# Nanobody variants against the PH domain of Ras GTPase-activating protein 4B

The target is the PH domain of human Ras GTPase-activating protein 4B.

Target sequence: PPVKEGPLFIHRTKGKGPLMSSSFKKLYFSLTTEALSFAKTPSSKKSALIKLANIRAAEKVEEKSFGGSHVMQVIYTDDAGRPQTAYLQCKCVNELNQWLSALRKVSI

Starting nanobody, numbered sequentially along the chain: QLQLVESGGGLVQAGGSLRLSCTASGSTNQMGWFRQGPGKEREFVAVIYRIFGLIFYVDSVKGRFTISRDNAKNTLYLQMNSLKSEDTAVYYCAAISYENLGKSYWGKGTRVTVSS

Computed backbone of the complex, before any changes:
């Protein structure tokens, strides 16, 4: 069973490295002891986004003028070993703190 | 709108050193360097994050290049030592704006030529 799950907006780097960008998408995320996974809906089959073993950092993004509030960044290596960043936006500060706590518990 | 201006490029002999700088017009989250050699695709070189100074390099430059940043000056540096002819490229500064996470910004580049 997941340690935490729920909707988040995601923006991530992809492809050639940590500075190429994409648009934000709303997806349903599920955190297990092995991976942070996502799907289009809560009942949809989930795809693994980030293996927990590949996470290098998970931290709150502090600046409110940063295009929005309640954002965390997850810095990880992809399957090719390249550094990538996912930005995950929560609906409120309580959700952000809960997600960060959950991620830190399972990825240390 | 974030502006990035590189400097420090030039001609240097193989084995030599060069230091690149990039000044940003505002706060950034991650900043980094990419390069594009003649006839090649732009490739990742190094990135440094504001959080904890977390740093990544492409394997071909590890041990030779050092990335750093001075947040008070909004300035990114790349110290390039033990330069090789394959390091010849236009070096681009790039950043994710602290004010707009969905957007990367790029400088116009600074040319580095390593002669044998």
């Amino acid at each position: 069973p997941p340690v935490k799950e729920g909707p988040l907006f995601i923006h991530r780097t992809k492809g050639k490295g940590p500075l190429m960008s994409s648009s934000f998408k709303k997806l349903y995320f599920s955190l297990t002891t092995e991976a942070l996974s996502f799907a289009k809906t809560p009942s949809s089959k989930k795809s693994a986004l980030i293996k927990l073993a590949n996470i290098r950092a998970a931290e709150k993004v502090e600046e409110k003028s940063f295009g929005g509030s309640h954002v965390m960044q997850v810095i990880y290596t992809d399957d090719a070993g390249r550094p990538q960043t996912a930005y995950l936006q929560c609906k409120c500060v309580n959700e952000l703190n809960q997600w960060l706590s959950a991620l830190r518990k399972v990825s240390i | 709108q974030l502006q990035l201006v590189e400097s420090g490029g030039g001609l240097v002999q193989a084995g030599g050193s060069l230091r690149l700088s990039c000044t940003a017009s505002g706060s950034t989250n991650q900043m980094g360097w990419f390069r594009q050699g003649p006839g090649k695709e732009r490739e990742f070189v190094a990135v440094i994050y504001r959080i904890f100074g977390l740093i990544f390099y492409v394997d071909s430059v590890k041990g030779r290049f050092t990335i750093s940043r001075d947040n008070a000056k909004n300035t990114l540096y790349l110290q390039m030592n033990s330069l090789k002819s394959e390091d010849t490229a236009v070096y681009y500064c790039a950043a994710i704006s602290y004010e707009n996470l969905g957007k990367s910004y790029w400088g116009k580049g600074t040319r580095v030529t390593v002669s044998s």

All structures and binding outcomes described here come from computation, not from measurement.

1. F52R, made in the starting nanobody, is predicted to bind more tightly. Binder Phe52 rests against target Glu59, whereas Arg52 forms a salt bridge with it and also lies against target Ala57. A positive charge probably suits this carboxylate better than an aromatic ring does, enough to outweigh lost hydrogen bonds from binder Asn29 to target Gln73 and from the binder's Gly102 backbone to target Ser21. This variant becomes the parent.

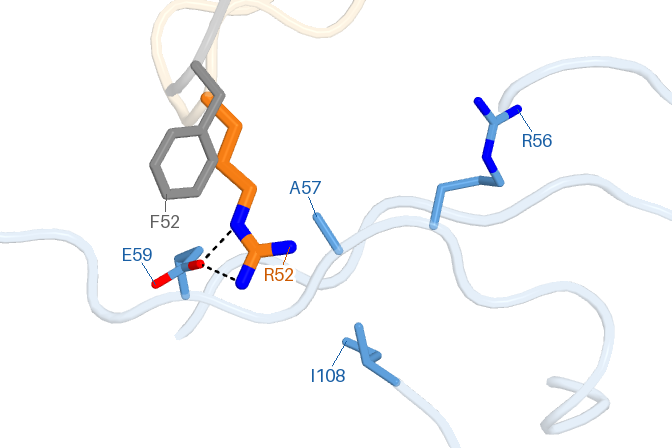
F52R near target Arg56, Ala57, Glu59 and Ile108, with the old side chain in gray, the new one in orange and target residues in blue. In every panel, a dashed line is a polar contact in that particular model; some don't hold up in repeat predictions, and the text doesn't count them.

2. With F56Y, the nanobody is predicted to bind more weakly than the parent. Binder Phe56 sits against target Arg56, Ile75 and Pro83, but Tyr56 keeps only the proline contact. The added hydroxyl may displace the ring from this largely nonpolar surface. New hydrogen bonds from binder Gln30 and Arg52 apparently do not compensate, and Phe56 stays.

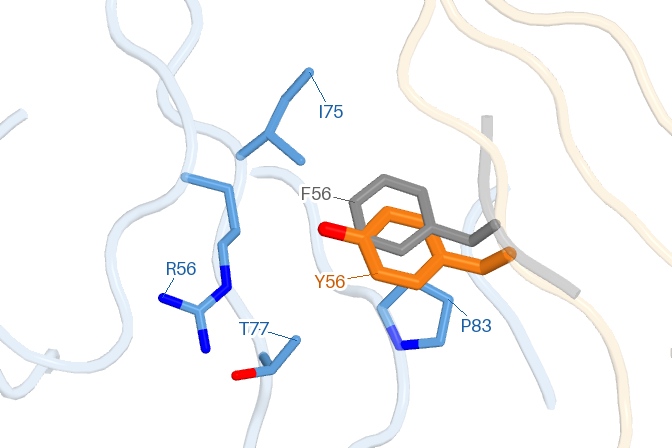
F56Y with target Arg56, Ile75, Thr77 and Pro83.

3. G102S leaves predicted binding about the same. The backbone of binder Gly102 hydrogen-bonds to target His11, while Ser102 only grazes target His11, Ser21 and Ser22. That bond seems to contribute little, and the parent is retained.

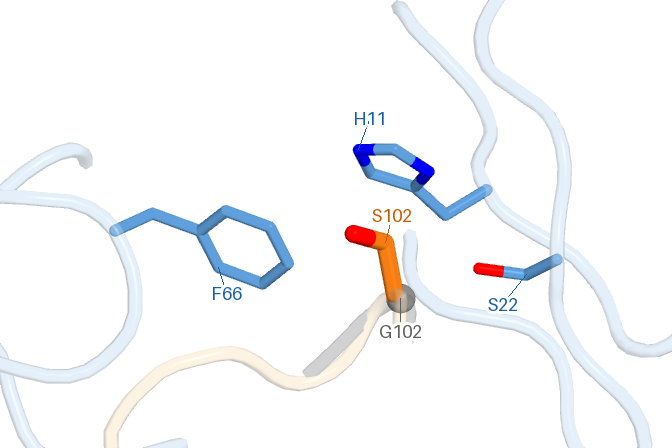
G102S beside target His11, Ser22 and Phe66.

4. The E99V variant is predicted to bind about as tightly as the parent. Binder Glu99 has no consistent partner on the target, and Val99 merely brushes the helical target residues Lys64, Ser65 and Phe66. Binder Asn29 and Gln30 gain hydrogen bonds to target Gln73 without evident benefit. The replacement is not kept.

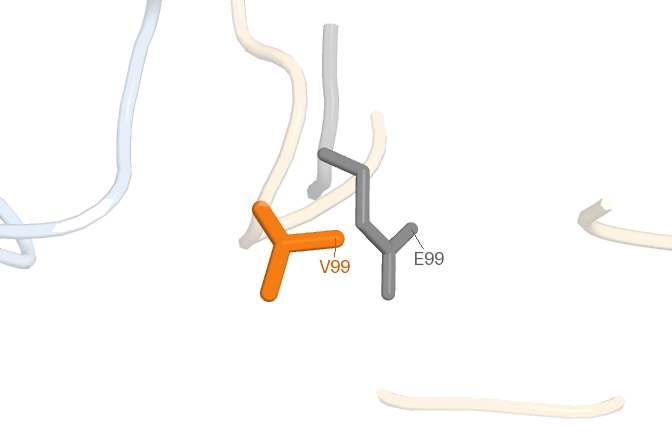
E99V, with no target residue near enough to be drawn.

5. Together, Q30M and F56H give a variant predicted to bind far more weakly. In the parent, binder Gln30 touches target Leu19 and hydrogen-bonds to target Tyr87 and the Pro18 backbone, while binder Phe56 covers target Arg56, Ile75 and Pro83. The variant cannot be placed reliably on the target. A smaller, more polar ring at 56 is a plausible liability given F56Y, but this pair does not separate the two replacements. The parent stands.

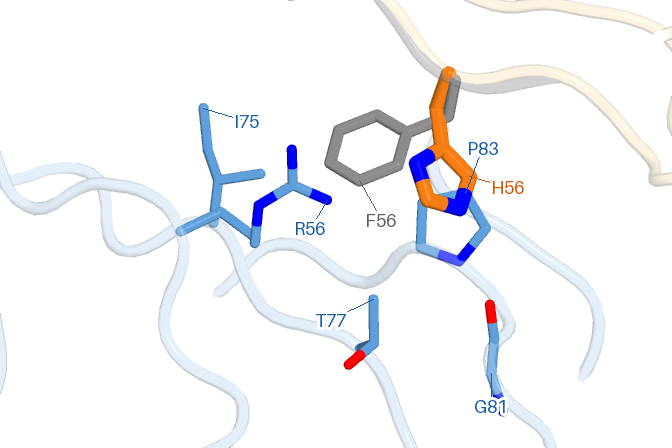
F56H laid onto the parent's pose, with target Arg56, Ile75, Thr77, Gly81 and Pro83.

6. The variant carrying R52N and G102D is predicted to bind much more weakly and is set aside. It has no dependable modelled position. Neutral Asn52 cannot reproduce the salt bridge from binder Arg52 to target Glu59, and Asp102 adds bulk and charge where the binder's backbone meets target His11. Either change, or both, could be responsible.

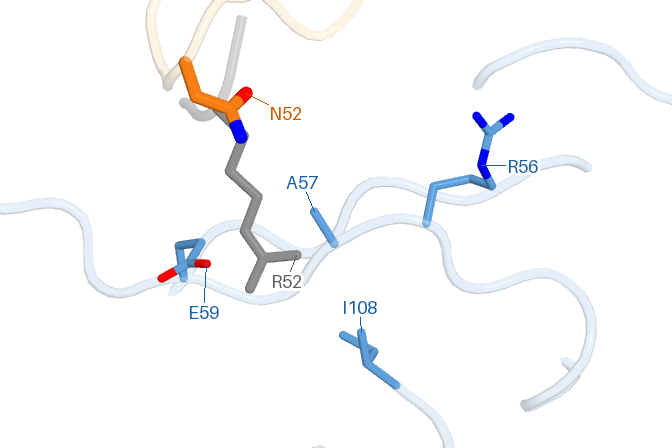
R52N superposed on the parent's pose, near target Arg56, Ala57, Glu59 and Ile108.

7. For G32A, predicted binding is essentially unchanged. Binder Gly32 makes only glancing contact with target Leu19, and Ala32 does the same with target Pro18. The added methyl group seems to bury too little surface to matter. Nearby, binder Val47 trades target Leu19 for Pro83, and binder Ser104 settles against that leucine. The parent keeps Gly32.

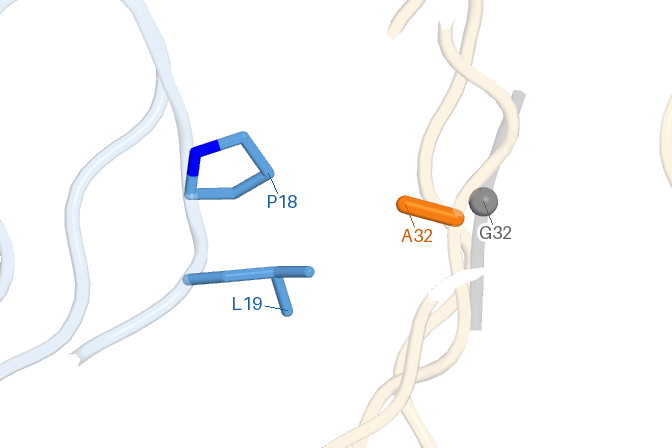
G32A next to target Pro18 and Leu19.

8. Combining Q30M with I51V yields a nanobody predicted to bind more tightly. Binder Met30 gives up the glutamine's two hydrogen bonds and its contact with target Leu19, and lies against target Pro18. Binder Val51 keeps the isoleucine's contact with target Glu59 but exchanges target Gln73 for Ile75. Binder Phe34 and Val47 also gain contacts with target Pro18 and Pro83, respectively, although a few others lapse. Better nonpolar packing may explain the gain, but neither replacement can be credited alone. Both enter the parent, and the tolerance of Met30 here points toward His56 as the problem in variant 5.

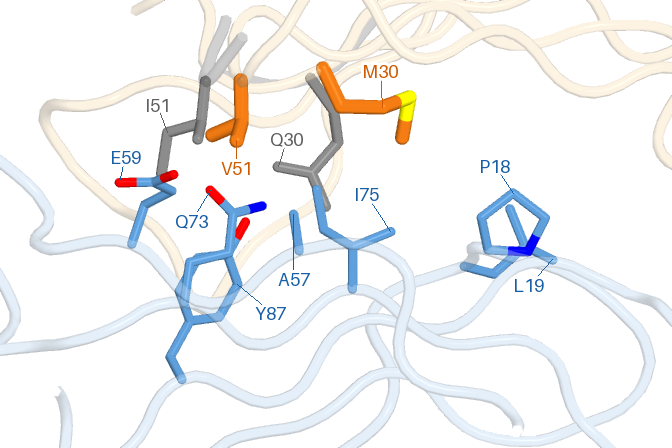
I51V and Q30M among target Pro18, Leu19, Ala57, Glu59, Gln73, Ile75 and Tyr87.

9. N29W is predicted to bind far more weakly than the new parent. Binder Asn29 hydrogen-bonds to target Gln73 and Tyr87, and the tryptophan variant yields no trustworthy complex. A bulky indole probably cannot fit where the small amide reaches these two polar strand residues. Asn29 is retained.

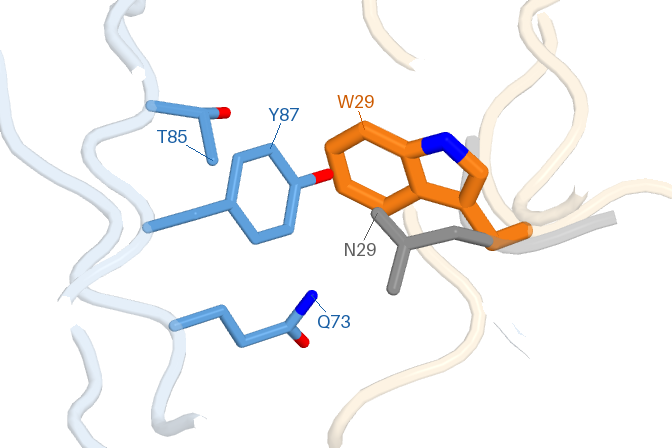
N29W with target Gln73, Thr85 and Tyr87.

10. Predicted binding falls sharply with Y49R. Binder Tyr49 lays its ring against target Ile75 and Pro83 and hydrogen-bonds to target Thr85. The variant's placement is too uncertain to give contacts, but a flexible, charged arginine is likely a poor substitute for a ring on this mostly nonpolar patch. The replacement is dropped.

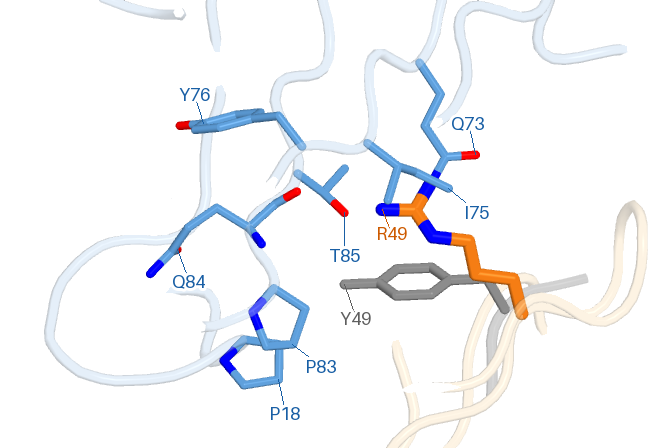
Y49R laid onto the parent's pose, with target residues including Ile75, Pro83 and Thr85.

11. The K103W variant is predicted to bind much more weakly and is not kept. Binder Lys103 makes no persistent contact with the target, and the variant has no reliable bound arrangement, so the contacts do not explain the result. The large ring might disturb the binder's loop or crowd the nearby target loop.

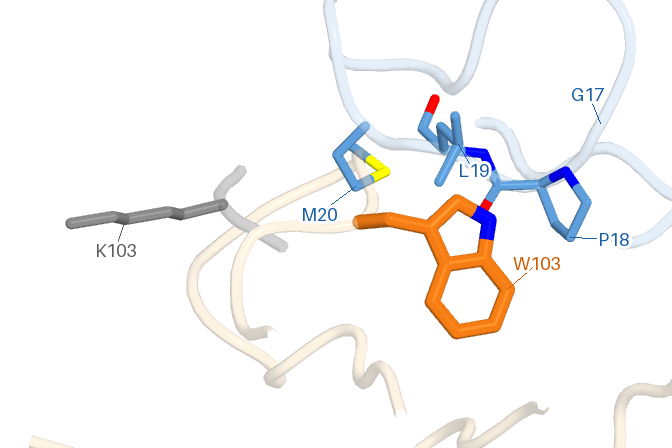
K103W superposed on the parent's pose, beside target Gly17, Pro18, Leu19 and Met20.

12. With S104I, the nanobody is predicted to bind more weakly. Binder Ser104 only skims target Leu19 and Met20, whereas Ile104 presses against target Thr13 and Leu19. Meanwhile, binder Phe34 loses target Pro18. The larger side chain may shift the target loop, adding local contact at the expense of the overall fit. Ser104 stays.

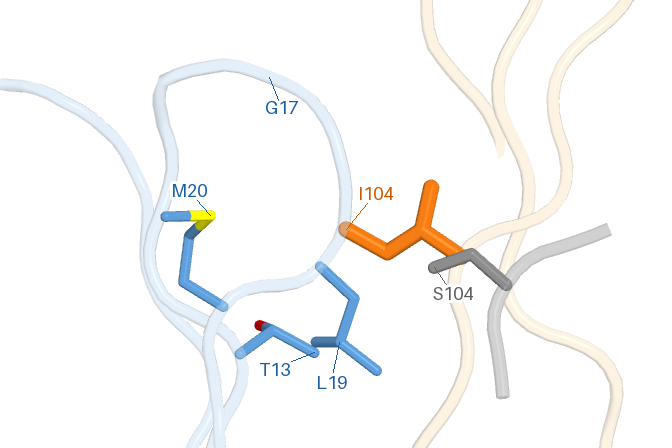
S104I near target Thr13, Gly17, Leu19 and Met20.

13. Pairing M30T with R52W gives a variant predicted to bind far more weakly. Binder Thr30 exchanges the methionine's contact with target Pro18 for one with Leu19 and a hydrogen bond to target Gln73. Binder Trp52 rests on target Ala57, while Arg52 in this parent only lightly touches target Arg56 and Glu59, so a broken salt bridge is not an evident cause. The binder also loses the Asn29 bond to target Tyr87, the Phe34 contact with target Pro18 and the Phe56 contact with target Thr77. These losses may outweigh gains at target Leu19 and Met20, but cannot be assigned to one replacement. Neither is kept.

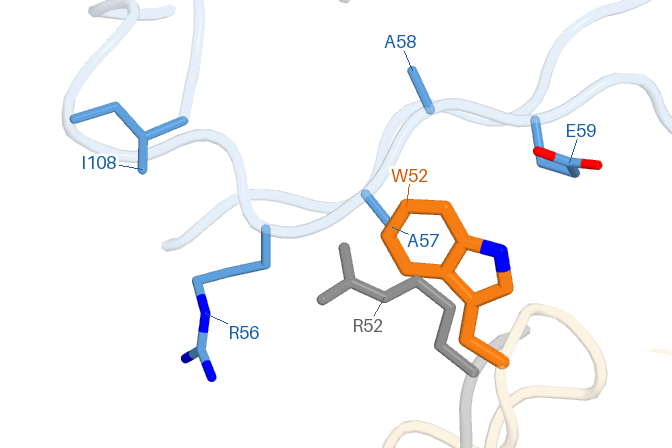
R52W with target Arg56, Ala57, Ala58, Glu59 and Ile108.

14. Y49N plus G102L greatly weakens predicted binding, and the parent remains. No credible complex emerges. Asn49 lacks the ring with which binder Tyr49 covers target Ile75 and Pro83. Leu102 adds bulk where binder Gly102 just reaches target His11, Met20 and Phe66. A cost from losing the ring would agree with Y49R, though the leucine may also contribute.

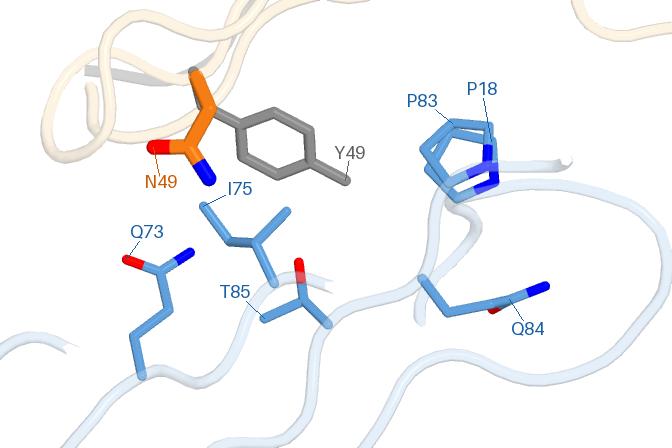
Y49N laid onto the parent's pose, with target Pro18, Gln73, Ile75, Pro83, Gln84 and Thr85.

15. The I96E variant is predicted to bind more tightly. Binder Ile96 leans on target Met20, whereas Glu96 hydrogen-bonds to target Tyr87, whose hydroxyl is a good donor for a carboxylate. Binder Tyr98 also gains a hydrogen bond to target Glu62. These bonds appear to be worth more than those lost, from binder Asn29 to target Gln73 and from binder Tyr49 to target Thr85. This variant becomes the parent.

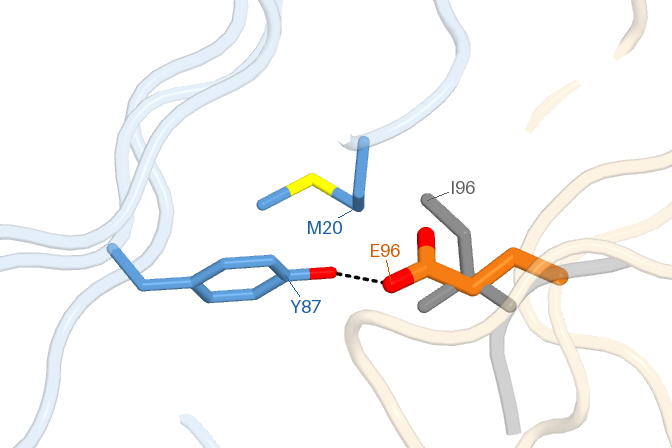
I96E beside target Met20 and Tyr87.

16. F56N is predicted to bind far more weakly than this parent. Binder Phe56 spans target Arg56, Ile75, Thr77 and Pro83, and the asparagine variant cannot be positioned with any certainty. A short polar amide presumably leaves that surface uncovered, in line with the loss seen for tyrosine. Phe56 is retained.

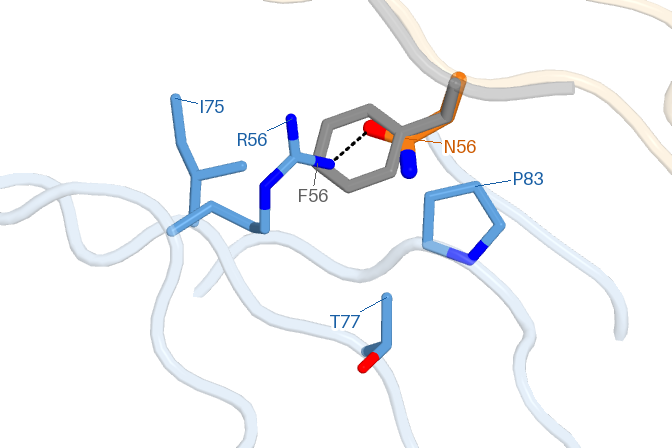
F56N with target Arg56, Ile75, Thr77 and Pro83.

17. With L54F, the nanobody is predicted to bind much more weakly. Binder Leu54 touches both target Arg56 and Ile75, but Phe54 reaches only the arginine. The branched leucine may fit against the isoleucine in a way that a flat ring cannot. However, binder Val47 gains target Pro18 and binder Tyr49 recovers its bond to target Thr85, so the contacts only partly explain so large a loss. Leu54 stays.

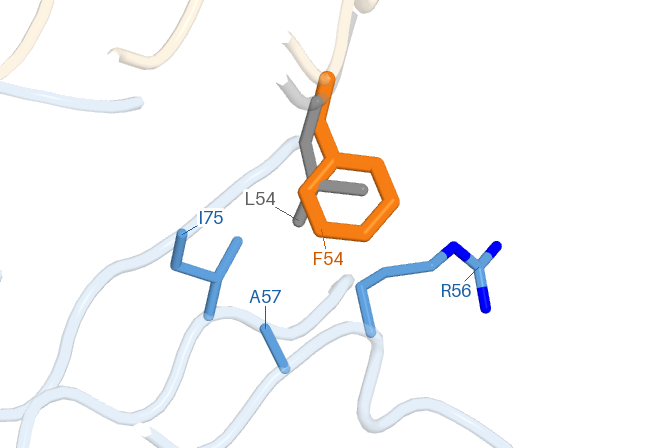
L54F near target Arg56, Ala57 and Ile75.

18. The combination of F56W and E96V is predicted to bind far more weakly. Binder Trp56 still lies against target Arg56, Ile75 and Pro83, and replaces packing against target Thr77 with a hydrogen bond. Binder Val96 hardly reaches target Met20 and Tyr87, and both hydrogen bonds gained with Glu96 disappear. Their loss is a plausible cause, although the larger ring at 56 may share responsibility. The parent is unchanged.

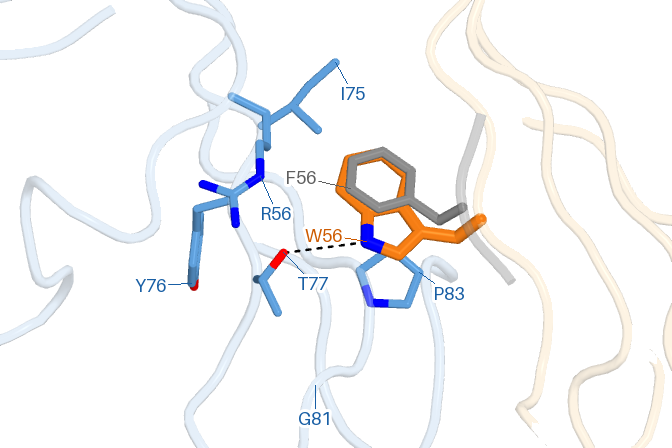
F56W among target Arg56, Ile75, Tyr76, Thr77, Gly81 and Pro83.

The best design overall is variant 15, which carries Q30M, I51V, F52R and I96E. It is predicted to bind far more tightly than the starting nanobody, with moderate confidence in the modelled interface.

Final sequence: QLQLVESGGGLVQAGGSLRLSCTASGSTNMMGWFRQGPGKEREFVAVIYRVRGLIFYVDSVKGRFTISRDNAKNTLYLQMNSLKSEDTAVYYCAAESYENLGKSYWGKGTRVTVSS

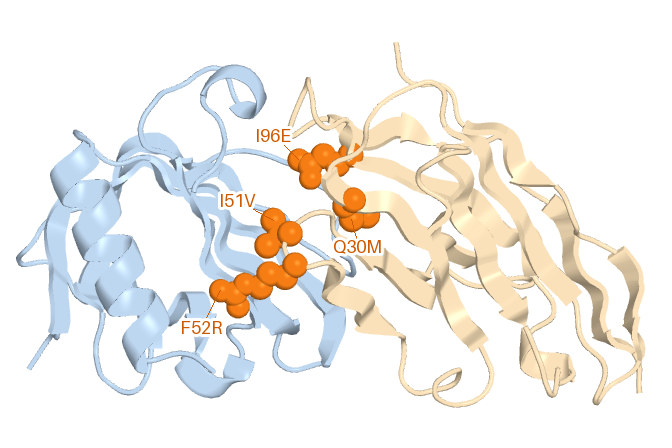
The whole final complex, with the target in pale blue, the binder in pale orange and side chains that differ from the start as orange spheres.

Against this target, the predictions favor closely fitted, mostly nonpolar side chains over target Ile75 and Pro83. Binder Tyr49, Val51, Leu54 and Phe56 supply them, supported by Phe44 and Val47. Shape appears to matter as much as hydrophobicity, since even F56Y and L54F weaken predicted binding. A second nonpolar group, binder Met30, Phe34, Phe44 and Trp106, gathers around the target loop at Pro18 and Leu19. The evidence for Met30 and Val51 applies to the pair.

Around these patches, the predictions favor matched polar partners: arginine at binder position 52 for target Glu59, despite the like charge of target Arg104 nearby, and glutamate at 96 with a small amide at 29 for target Tyr87. In the final model, binder Glu41 also pairs with target Lys16, binder Tyr98 bonds to target Glu62, and binder Leu101 lies against target Val61, Ser65, Phe66 and Tyr87, though no variant tests these three positions.

The binder changes to avoid, by these predictions, are more polar side chains at 56, loss of the ring at 49, phenylalanine at 54, tryptophan at 29 or 103, and isoleucine at 104. The lightly contacting replacements G32A, E99V and G102S offer no predicted gain.